# Tuning an antibody against the pilin ComGF

The target is ComGF, a minor pilin of the competence type IV pilus of Staphylococcus simulans: PLFKSVKTVNKHMDDASLCHYEFFAQDISREIKHIPIDKINVSNRRITLQEDSKQTAYIFSNRKIYKNINSRGNITLIQDISDFKVTKIDDKYLKVEMTLIENEEKYYKVLYL

The starting binder is an antibody Fv, with a heavy and a light chain: VH: EVQLVESGGGLVQPGGSLRLSCAASGFTYPIEVMHWVRQAPGKGLEWVGWIDAVIGKTDYADSVKGRFTISADTSKNTAYLQMNSLRAEDTAVYYCAREEGNNIYWGQGTLVTVSS VL: DIQMTQSPSSLSASVGDRVTITCRASQDIYSNLAWYQQKPGKAPKLLIYSADRLQSGVPSRFSGSGSGTDFTLTISSLQPEDFATYYCQQDYEPPYTFGQGTKVEIK

This is the structural model for those sequences.
């Protein structure tokens, strides 16, 4: 039917891209949950989590977010990101803003941590 | 009142070596990313290299690759630039620059002169 | 390596003038561009990061624009303290290259 064709022509994030975003969101939410805010260093280029024996970093570079633990390899969590902005709010929590690109369309995502 | 202080500059002959230090104080977090940038007398800025102490990686400009080595001692909040096989073209004021948050903080610079 | 080309290399302007300085990257760097001000004998000072974001403590007469390969720094009303050399730098990928600089002289 015509309405389904019109809705299909409207650009939506495909399931794979959405899954990668949700995995990233779930992963960082889990890692950050018990870390005091003063052990979290942030910029528009990275989020670094300091624990006694473990340093975890989420690094925005080359349109991708990589995860690194104790300087051991970079694991790509999500790609095709055109913008990444991280703000500490009231020294209590983080606001993470991202722009994802899929098929030349932009998708704005906000994550509170 | 964050502060970066470079030291170790001076006069050295071509082919010699010199080690610069960049001591950081007043920062909230341990060193993550530290850059070295140089400026020859009367010339523009030239990026020399960086260390990312979090991921354990360094990178260098082609003009210094193989001759210069950047390292950091995070327990002392200090970064180093080891310069070997120095050439007259390496004569410059050397700045260290440290990323923290969305800001970048600079030292005062230290002069390295490579001359016979 | 990504080449950064600034223009003009120098300019003279009067207090109150609108000044524009351009920077062109040899490839797409998206918004990964910073602008610095440097006065003689001093370390550079960050003015603009991420192409158009004003650093804290920098006067609002400074602004940045552009994305991709073409970028502009604008000083809306030049002041005597703006006599300096200005540099762009890409921070997309190493080596993090600077433009050649633009010297702004006050008439």
């Amino acid at each position: 039917p015509l309405f389904k064709s019109v809705k299909t022509v409207n650009k939506h994030m495909d399931d794979a891209s959405l899954c990668h975003y949700e995995f990233f969101a779930q992963d960082i939410s889990r890692e950050i949950k018990h870390i005091p805010i003063d052990k979290i260093n942030v910029s528009n280029r990275r989020i670094t989590l300091q624990e006694d024996s473990k340093q975890t970093a989420y690094i925005f570079s080359n349109r991708k977010i990589y995860k690194n633990i104790n300087s051991r390899g970079n694991i790509t969590l999500i790609q095709d990101i055109s913008d990444f902005k991280v703000t500490k709010i009231d020294d209590k929590y983080l606001k993470v803003e991202m722009t994802l690109i899929e098929n030349e369309e932009k998708y704005y995502k906000v994550l509170y941590l | 009142e964050v502060q970066l202080v470079e030291s170790g500059g001076g006069l050295v002959q071509p082919g010699g070596s010199l080690r610069l230090s960049c001591a950081a104080s007043g920062f909230t977090y341990p060193i993550e990313v530290m850059h070295w940038v140089r400026q020859a007398p009367g010339k523009g800025l030239e990026w020399v290299g960086w260390i990312d102490a979090v991921i354990g990686k360094t990178d260098y400009a082609d003009s210094v690759k193989g001759r210069f080595t950047i390292s950091a001692d995070t327990s002392k909040n200090t970064a180093y630039l080891q310069m070997n096989s120095l050439r007259a073209e390496d004569t410059a004021v050397y700045y260290c620059a440290r990323e923290e948050g969305n800001n970048i903080y600079w030292g005062q610079g230290t002069l390295v002169t490579v001359s016979s | 390596d990504i080449q950064m080309t600034q223009s003009p290399s120098s300019l003279s302007a009067s207090v109150g003038d609108r000044v524009t300085i351009t920077c062109r990257a040899s490839q797409d760097i998206y918004s990964n561009l910073a602008w610095y001000q440097q006065k003689p004998g001093k370390a550079p000072k960050l003015l603009i990061y991420s192409a158009d974001r004003l650093q804290s403590g920098v006067p609002s007469r400074f602004s940045g624009s552009g994305s991709g390969t073409d970028f502009t720094l604008t000083i809306s009303s030049l002041q005597p303290e703006d006599f300096a050399t200005y540099y762009c730098q890409q921070d997309y990928e190493p080596p993090y290259t600077f433009g050649q600089g633009t010297k702004v002289e006050i008439k």

The site is mostly beta strand, edged by loops. One target stretch runs from Ile40 through Asn44, Arg45 and Arg46 to Gln50. Other patches lie around Ile59, Arg63 and Asn68, and along Ser82 to Thr87.

Numbering is sequential along each chain, with no antibody scheme. Binder residues are introduced as heavy-chain or light-chain, and the partners they contact belong to the target. All structures here are predictions, and each effect comes from scoring a modelled interface, with nothing measured. Every step is compared with the current lead, initially the starting antibody.

## What happens with threonine in place of heavy-chain Asp52 and leucine in place of light-chain Asp91?

The calculation strongly disfavors the pair. Asp52 in CDR-H2 forms a salt bridge with target Arg46, and Asp91 in CDR-L3 forms one with Arg45. The variant cannot be placed reliably on the target, plausibly because both arginines lose an acidic partner.

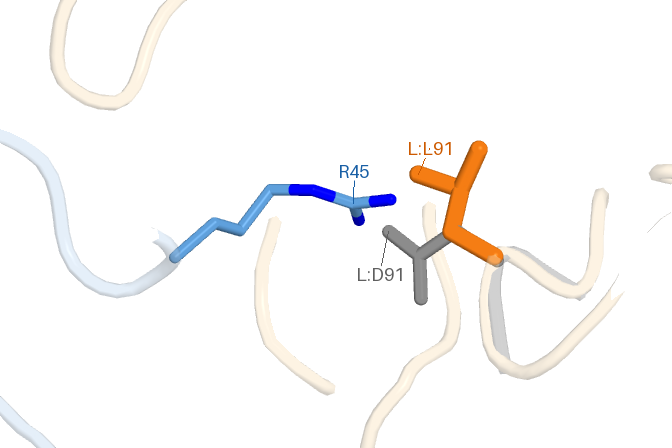
Leucine (orange) in place of light-chain Asp91 (gray), overlaid on the earlier pose beside target Arg45 (blue). Dashes in these pictures mark polar contacts in a single prediction; the text counts only contacts that most of the models share.

## How does asparagine in place of heavy-chain Val54 fare, with tryptophan in place of light-chain Tyr96?

This variant scores far below the current lead. Val54 in CDR-H2 rests against target Gln55 and hydrogen-bonds through its backbone to Ser71, whereas asparagine engages Asn74. The tryptophan in CDR-L3 only grazes the target. The antibody shifts and heavy-chain Tyr29 loses Ile40 and Asn41, which may be the real cost.

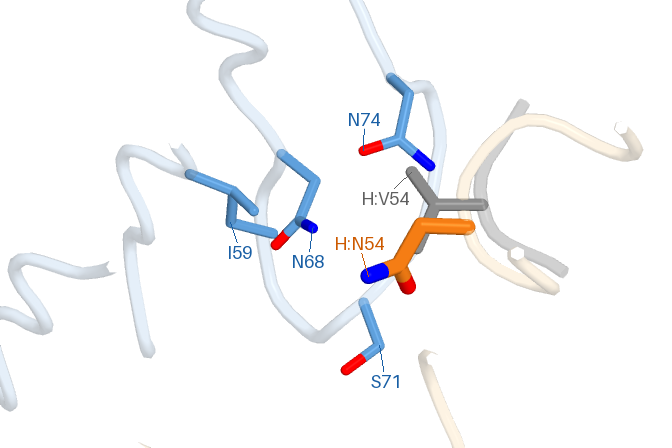
Asparagine in place of heavy-chain Val54, overlaid in the new pose near target Asn68, Ser71 and Asn74.

## What about tryptophan in place of heavy-chain Tyr29 and arginine in place of light-chain Asn32?

Together they are expected to enhance affinity, and the variant becomes the current lead. In CDR-H1, tryptophan gives up tyrosine's hydrogen bond to the target Ile40 backbone but spreads across Asn41, Thr48 and Gln50 as the pose shifts.

In CDR-L1, Asn32 has no lasting contact. Arginine reaches the backbones of target Asn44 and Phe84, lies against Phe60 and pairs with Asp83. Its length and multiple hydrogen-bond donors seem to suit this spot, despite the positive Arg45 nearby.

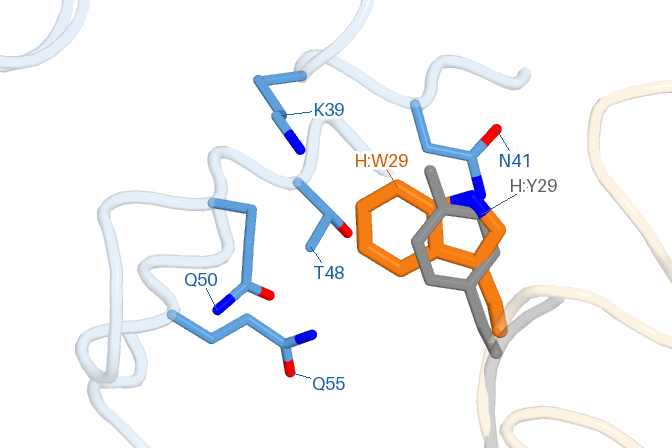
Tryptophan in place of heavy-chain Tyr29, overlaid in the new pose with target Asn41, Thr48 and Gln50.

## What follows from leucine in place of heavy-chain Asn102 and serine in place of light-chain Arg32?

Predicted affinity drops sharply. Asn102 in CDR-H3 hydrogen-bonds to the target Asn44 backbone, which a leucine side chain cannot do. Serine bonds to Arg45 but appears too short for the arginine's network. Both of these links to Asn44 therefore vanish together.

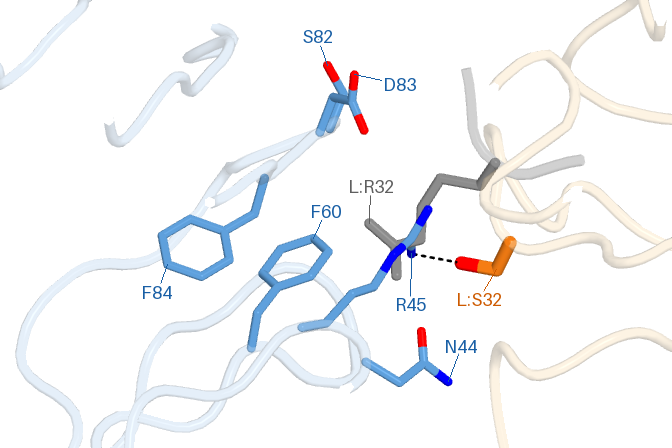
Serine in place of light-chain Arg32, with target Asn44, Arg45, Phe60, Asp83 and Phe84.

## How do histidine in place of heavy-chain Trp29 and threonine in place of light-chain Ser50 compare?

They score below the current lead. The smaller histidine ring leaves tryptophan's patch and merely brushes target Gln55 and Ser71. In CDR-L2, threonine trades serine's hydrogen bond to Asn44 for contact with Lys85. Heavy-chain Asp52 also loses its salt bridge to Arg46.

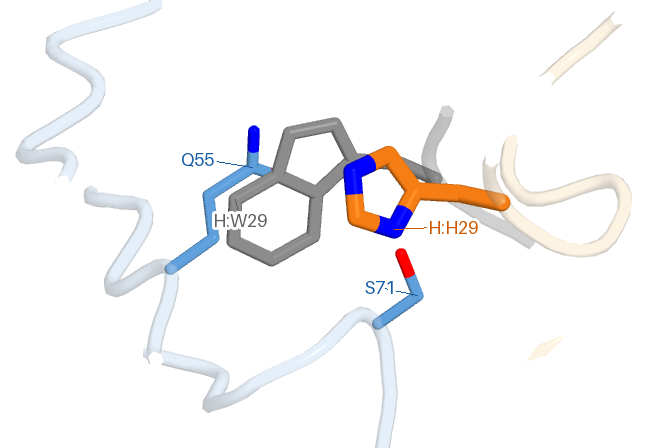
Histidine in place of heavy-chain Trp29, overlaid in the new pose near target Gln55 and Ser71.

## What do lysine in place of heavy-chain Trp29 and asparagine in place of light-chain Arg32 do?

The calculation disfavors them. Lysine has no flat face to offer and hardly reaches target Asn41. Asparagine bonds to the Ser82 backbone but has no charge for Asp83. Both positions lose much of their contact, so neither can be singled out.

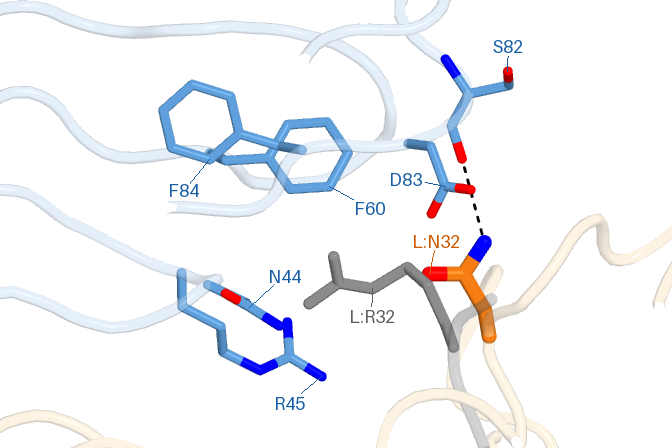
Asparagine in place of light-chain Arg32, with target Asn44, Ser82, Asp83 and Phe84.

## And in the light chain, tyrosine in place of Asp28 with aspartate in place of Ser31?

These CDR-L1 substitutions are expected to reduce affinity greatly. Tyrosine forfeits the salt bridge from Asp28 to target Lys106. Ser31 hydrogen-bonds to Asp83 through both side chain and backbone, while aspartate puts a like charge beside it. A new salt bridge to Lys85 apparently cannot compensate.

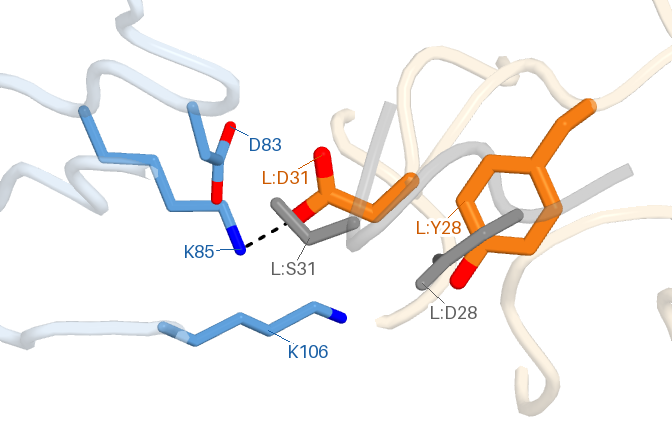
Tyrosine in place of light-chain Asp28 and aspartate in place of Ser31, with target Asp83, Lys85 and Lys106.

## How does the heavy chain take tyrosine in place of Glu99 and histidine in place of Gly101?

The result scores below the current lead. In CDR-H3, the new tyrosine touches target Ser43, and histidine adds a backbone hydrogen bond to Asn41. However, Glu99's salt bridge to Arg45 is gone, as is heavy-chain Trp50's packing on that arginine. Those losses probably outweigh the gains.

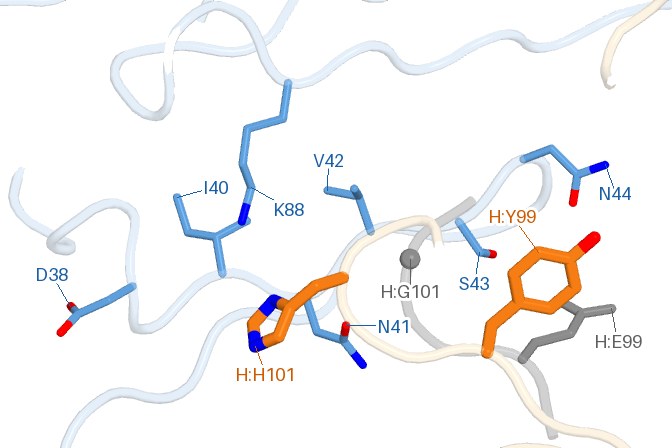
Tyrosine in place of heavy-chain Glu99 and histidine in place of Gly101, overlaid in the new pose along target Asn41 to Asn44.

## What comes of serine in place of heavy-chain Asp52 and arginine in place of light-chain Ser50?

The pair is heavily disfavored, and the model finds no dependable pose. Serine removes the charge facing target Arg46, while arginine brings bulk and positive charge to a spot near Lys85. Both variants lacking Asp52 lose their pose, which suggests it matters, though each carries a second substitution.

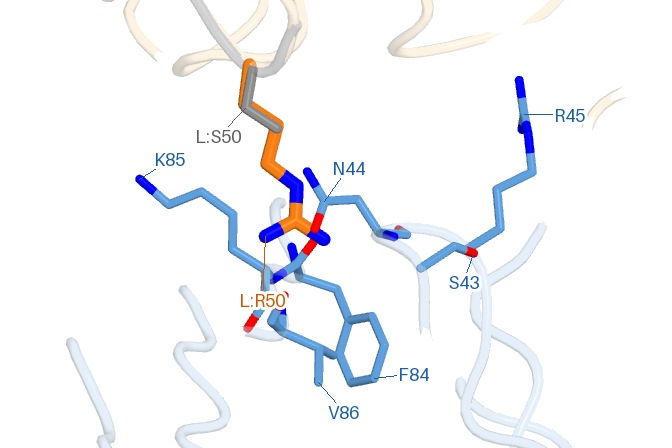
Arginine in place of light-chain Ser50, overlaid on the earlier pose near target Asn44, Arg45 and Lys85.

## What is the effect of serine in place of heavy-chain Val54 and leucine in place of Ile55?

The calculation favors this CDR-H2 pair, and both are carried forward in the current lead. Valine simply rests on target Ile59 and Asn68, whereas serine hydrogen-bonds to Asn68 through its hydroxyl and backbone. Leucine keeps isoleucine's contacts with Ile59 and Asn74, adds Tyr66, and makes a backbone hydrogen bond to Asn74. A polar residue beside a greasy one seems to match this mixed surface.

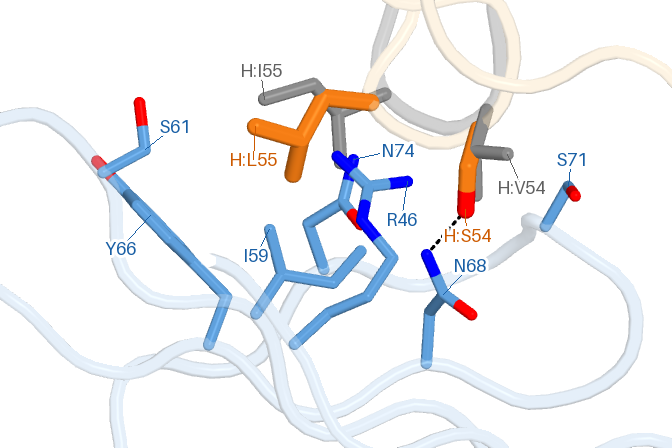
Serine in place of heavy-chain Val54 and leucine in place of Ile55, with target Ile59, Tyr66, Asn68 and Asn74.

## Where do tyrosine in place of heavy-chain Trp29 and leucine in place of light-chain Tyr96 lead?

The variant scores about level with the current lead and is not adopted. Tryptophan now spans target Lys39, Ile40, Asn41, Thr48 and Gln50, of which tyrosine keeps only Asn41. Either residue at light-chain 96 just grazes Arg45. The contacts do not explain why the smaller footprint comes at no apparent cost.

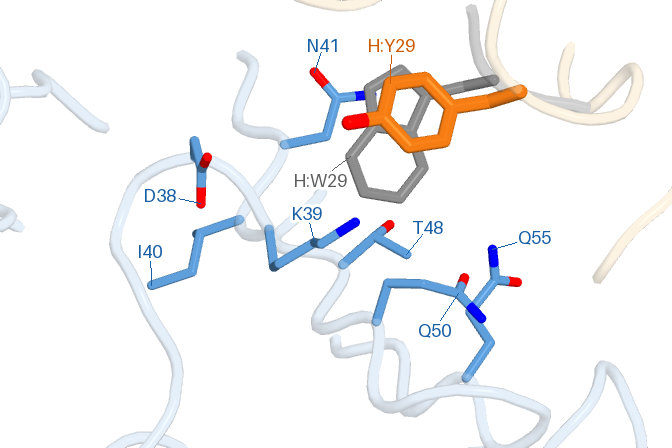
Tyrosine in place of heavy-chain Trp29, with target Lys39, Ile40, Asn41, Thr48 and Gln50.

## How about isoleucine in place of heavy-chain Leu55 and glutamate in place of light-chain Ser31?

This step is expected to reduce affinity. Isoleucine loses target Tyr66 and the backbone bond to Asn74, and neighboring heavy-chain Ser54 loses its side-chain bond to Asn68. Glutamate behaves like the earlier aspartate, pairing with Lys85 but bringing negative charge close to Asp83.

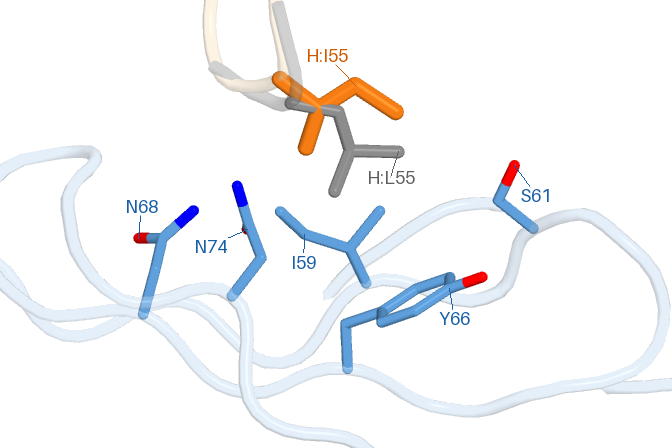
Isoleucine in place of heavy-chain Leu55, with target Ile59, Tyr66, Asn68 and Asn74.

## What does the light chain make of isoleucine in place of Ser31 and glycine in place of Ser50?

The design scores below the current lead. Isoleucine touches target Asp83 without hydrogen-bonding to it, and glycine gives up the bond to Asn44. Light-chain Arg53 also loses its salt bridge to Glu97. With no charge introduced, the result suggests that one or both serine hydroxyls are useful.

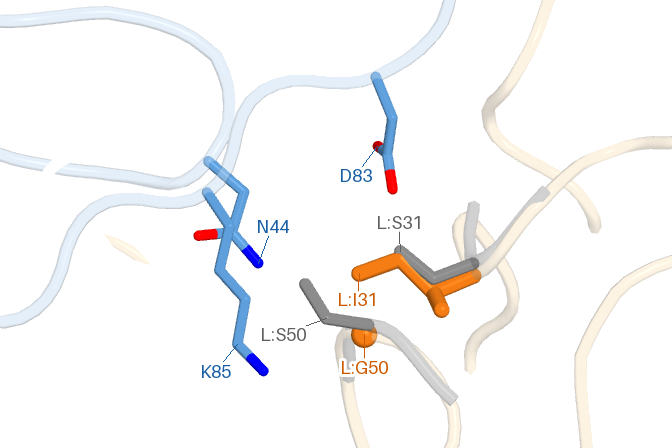
Isoleucine in place of light-chain Ser31 and glycine in place of Ser50, with target Asn44, Asp83 and Lys85.

## What results from valine in place of heavy-chain Ile104 and leucine in place of light-chain Tyr96?

This combination is favored by the calculation and becomes the current lead. The contacts offer no explanation: heavy-chain 104 in CDR-H3 makes no persistent target contact with either side chain, and light-chain 96 still only skims Arg45. An indirect effect on how the loops sit is possible.

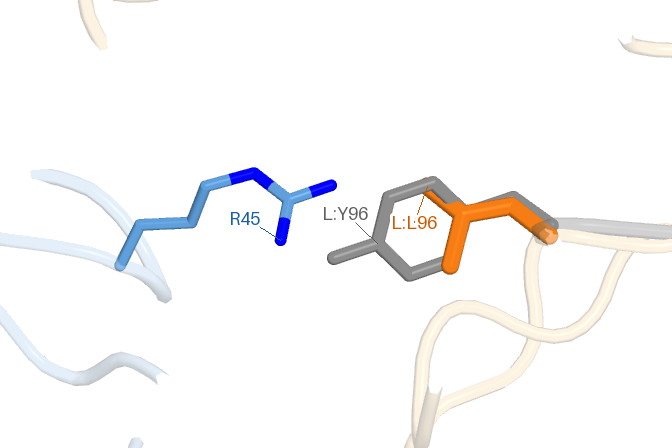
Leucine in place of light-chain Tyr96, beside target Arg45.

## What changes with phenylalanine in place of both light-chain Tyr30 and Tyr92?

Predicted affinity is essentially unchanged, so the tyrosines stay. At position 30 in CDR-L1, either ring covers target Ser82, Asp83, Thr99, Ile101 and Lys106. At 92 in CDR-L3, phenylalanine loses a hydrogen bond to Arg63 but still lies against Arg63 and Ser82. The rings seem to matter more than their hydroxyls.

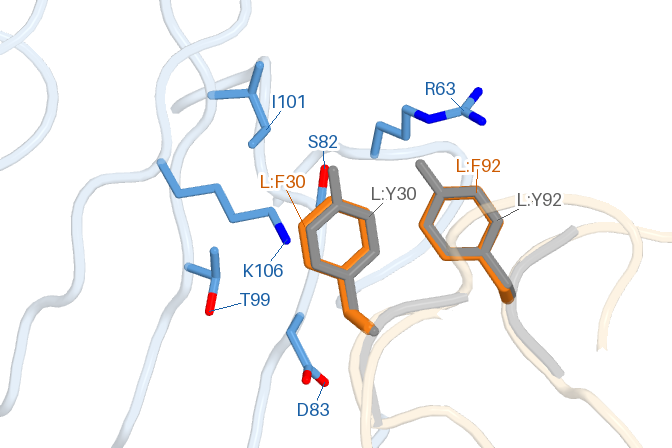
Phenylalanine in place of light-chain Tyr30 and Tyr92, with target Arg63, Ser82, Thr99, Ile101 and Lys106.

## How does the heavy chain respond to leucine in place of Pro30 and phenylalanine in place of Val33?

The calculation disfavors this CDR-H1 pair. Both original residues have only glancing contacts, while leucine now meets target Gln55 and phenylalanine meets Arg45. Yet heavy-chain Ser54 loses its side-chain hydrogen bond to Asn68. Added bulk, or the loss of proline's rigidity, may disturb the neighboring loop.

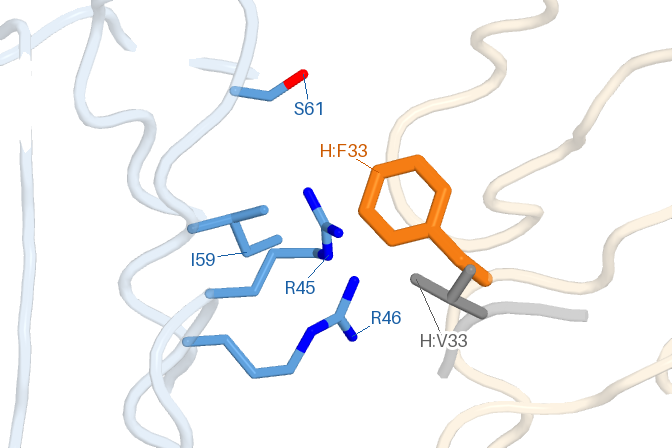
Phenylalanine in place of heavy-chain Val33, with target Arg45, Arg46 and Ile59.

## What happens with leucine in place of light-chain Tyr30 and aspartate in place of Tyr92?

The variant scores below the current lead. Leucine keeps target Ser82 and Asp83 but falls short of Thr99, Ile101 and Lys106. Aspartate forms a salt bridge with Arg63, but light-chain Glu93 loses its own. Ring packing is thus given up for what looks like a mere exchange of charge partners.

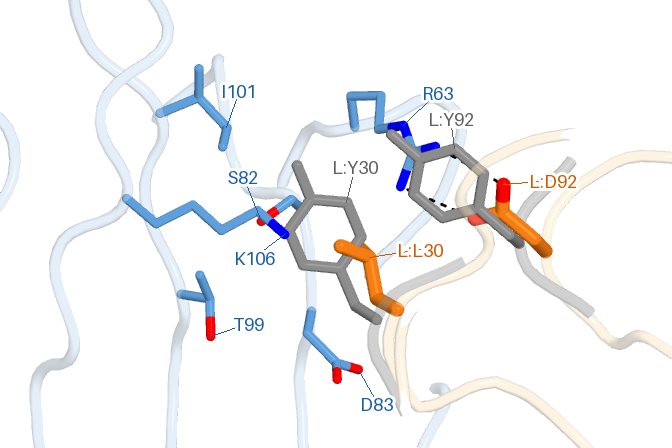
Leucine in place of light-chain Tyr30 and aspartate in place of Tyr92, with target Arg63, Ser82, Thr99, Ile101 and Lys106.

## How do arginine in place of light-chain Tyr30 and tyrosine in place of Ser50 fare?

They are expected to reduce affinity substantially. Arginine retains only target Asp83 from the ring's patch and sits near the positive Lys106. The new tyrosine hydrogen-bonds to the backbones of Asn44 and Val86, but heavy-chain Asn102 loses its own bond to the Asn44 backbone, perhaps through competition.

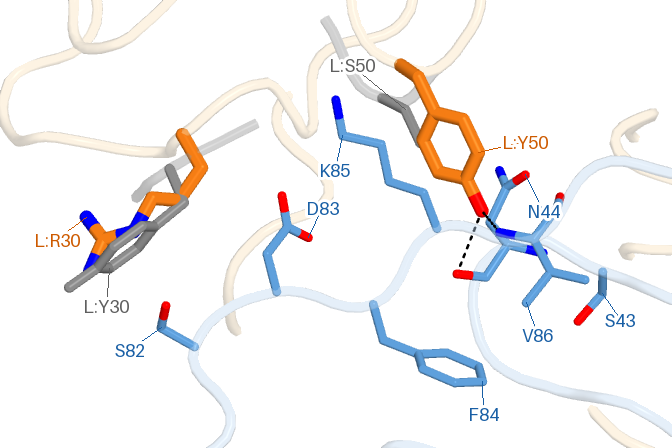
Arginine in place of light-chain Tyr30 and tyrosine in place of Ser50, with target Asn44, Asp83, Lys85 and Val86.

## What ComGF wants from a binder

The best design overall carries heavy-chain Trp29, Ser54, Leu55 and Val104 with light-chain Arg32 and Leu96. It scores far above the starting antibody, and its interface is predicted with confidence.

Its sequence is: VH: EVQLVESGGGLVQPGGSLRLSCAASGFTWPIEVMHWVRQAPGKGLEWVGWIDASLGKTDYADSVKGRFTISADTSKNTAYLQMNSLRAEDTAVYYCAREEGNNVYWGQGTLVTVSS VL: DIQMTQSPSSLSASVGDRVTITCRASQDIYSRLAWYQQKPGKAPKLLIYSADRLQSGVPSRFSGSGSGTDFTLTISSLQPEDFATYYCQQDYEPPLTFGQGTKVEIK

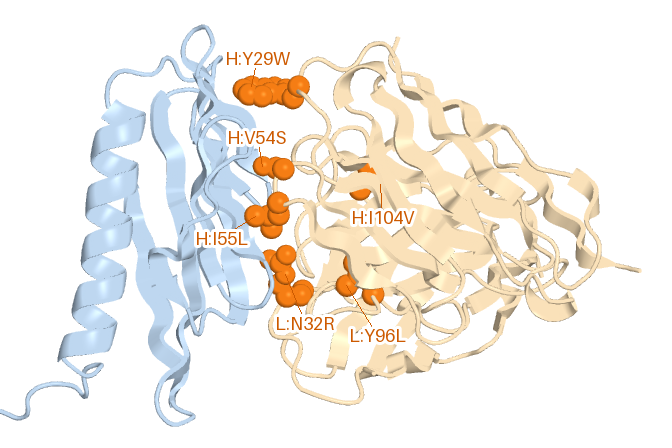
The whole final complex, with the target pale blue, the binder pale orange and side chains that differ from the start as orange spheres.

Substitutions come in pairs throughout, so preferences at single positions are inferences. The predictions favor acids facing the target's basic residues: heavy-chain Asp52 for Arg46, heavy-chain Glu99 and light-chain Asp91 for Arg45, and light-chain Asp28 for Lys106. Around target Asn44 and Asp83 they favor hydrogen-bond donors, namely the long light-chain Arg32, small serines at light-chain 31 and 50, and heavy-chain Asn102.

Broad surfaces appear to suit large aromatic rings. That means tryptophan, or possibly tyrosine, at heavy-chain 29 over target Asn41, and tyrosine or phenylalanine at light-chain 30 and 92. At heavy-chain 54 and 55, the calculation prefers serine for target Asn68 and leucine for Ile59 and Tyr66.

The predictions argue against removing the acidic partners of Arg45 and Arg46, putting an acid beside Asp83 or a base beside Lys106, and adding bulk that gains contacts at the expense of existing hydrogen bonds.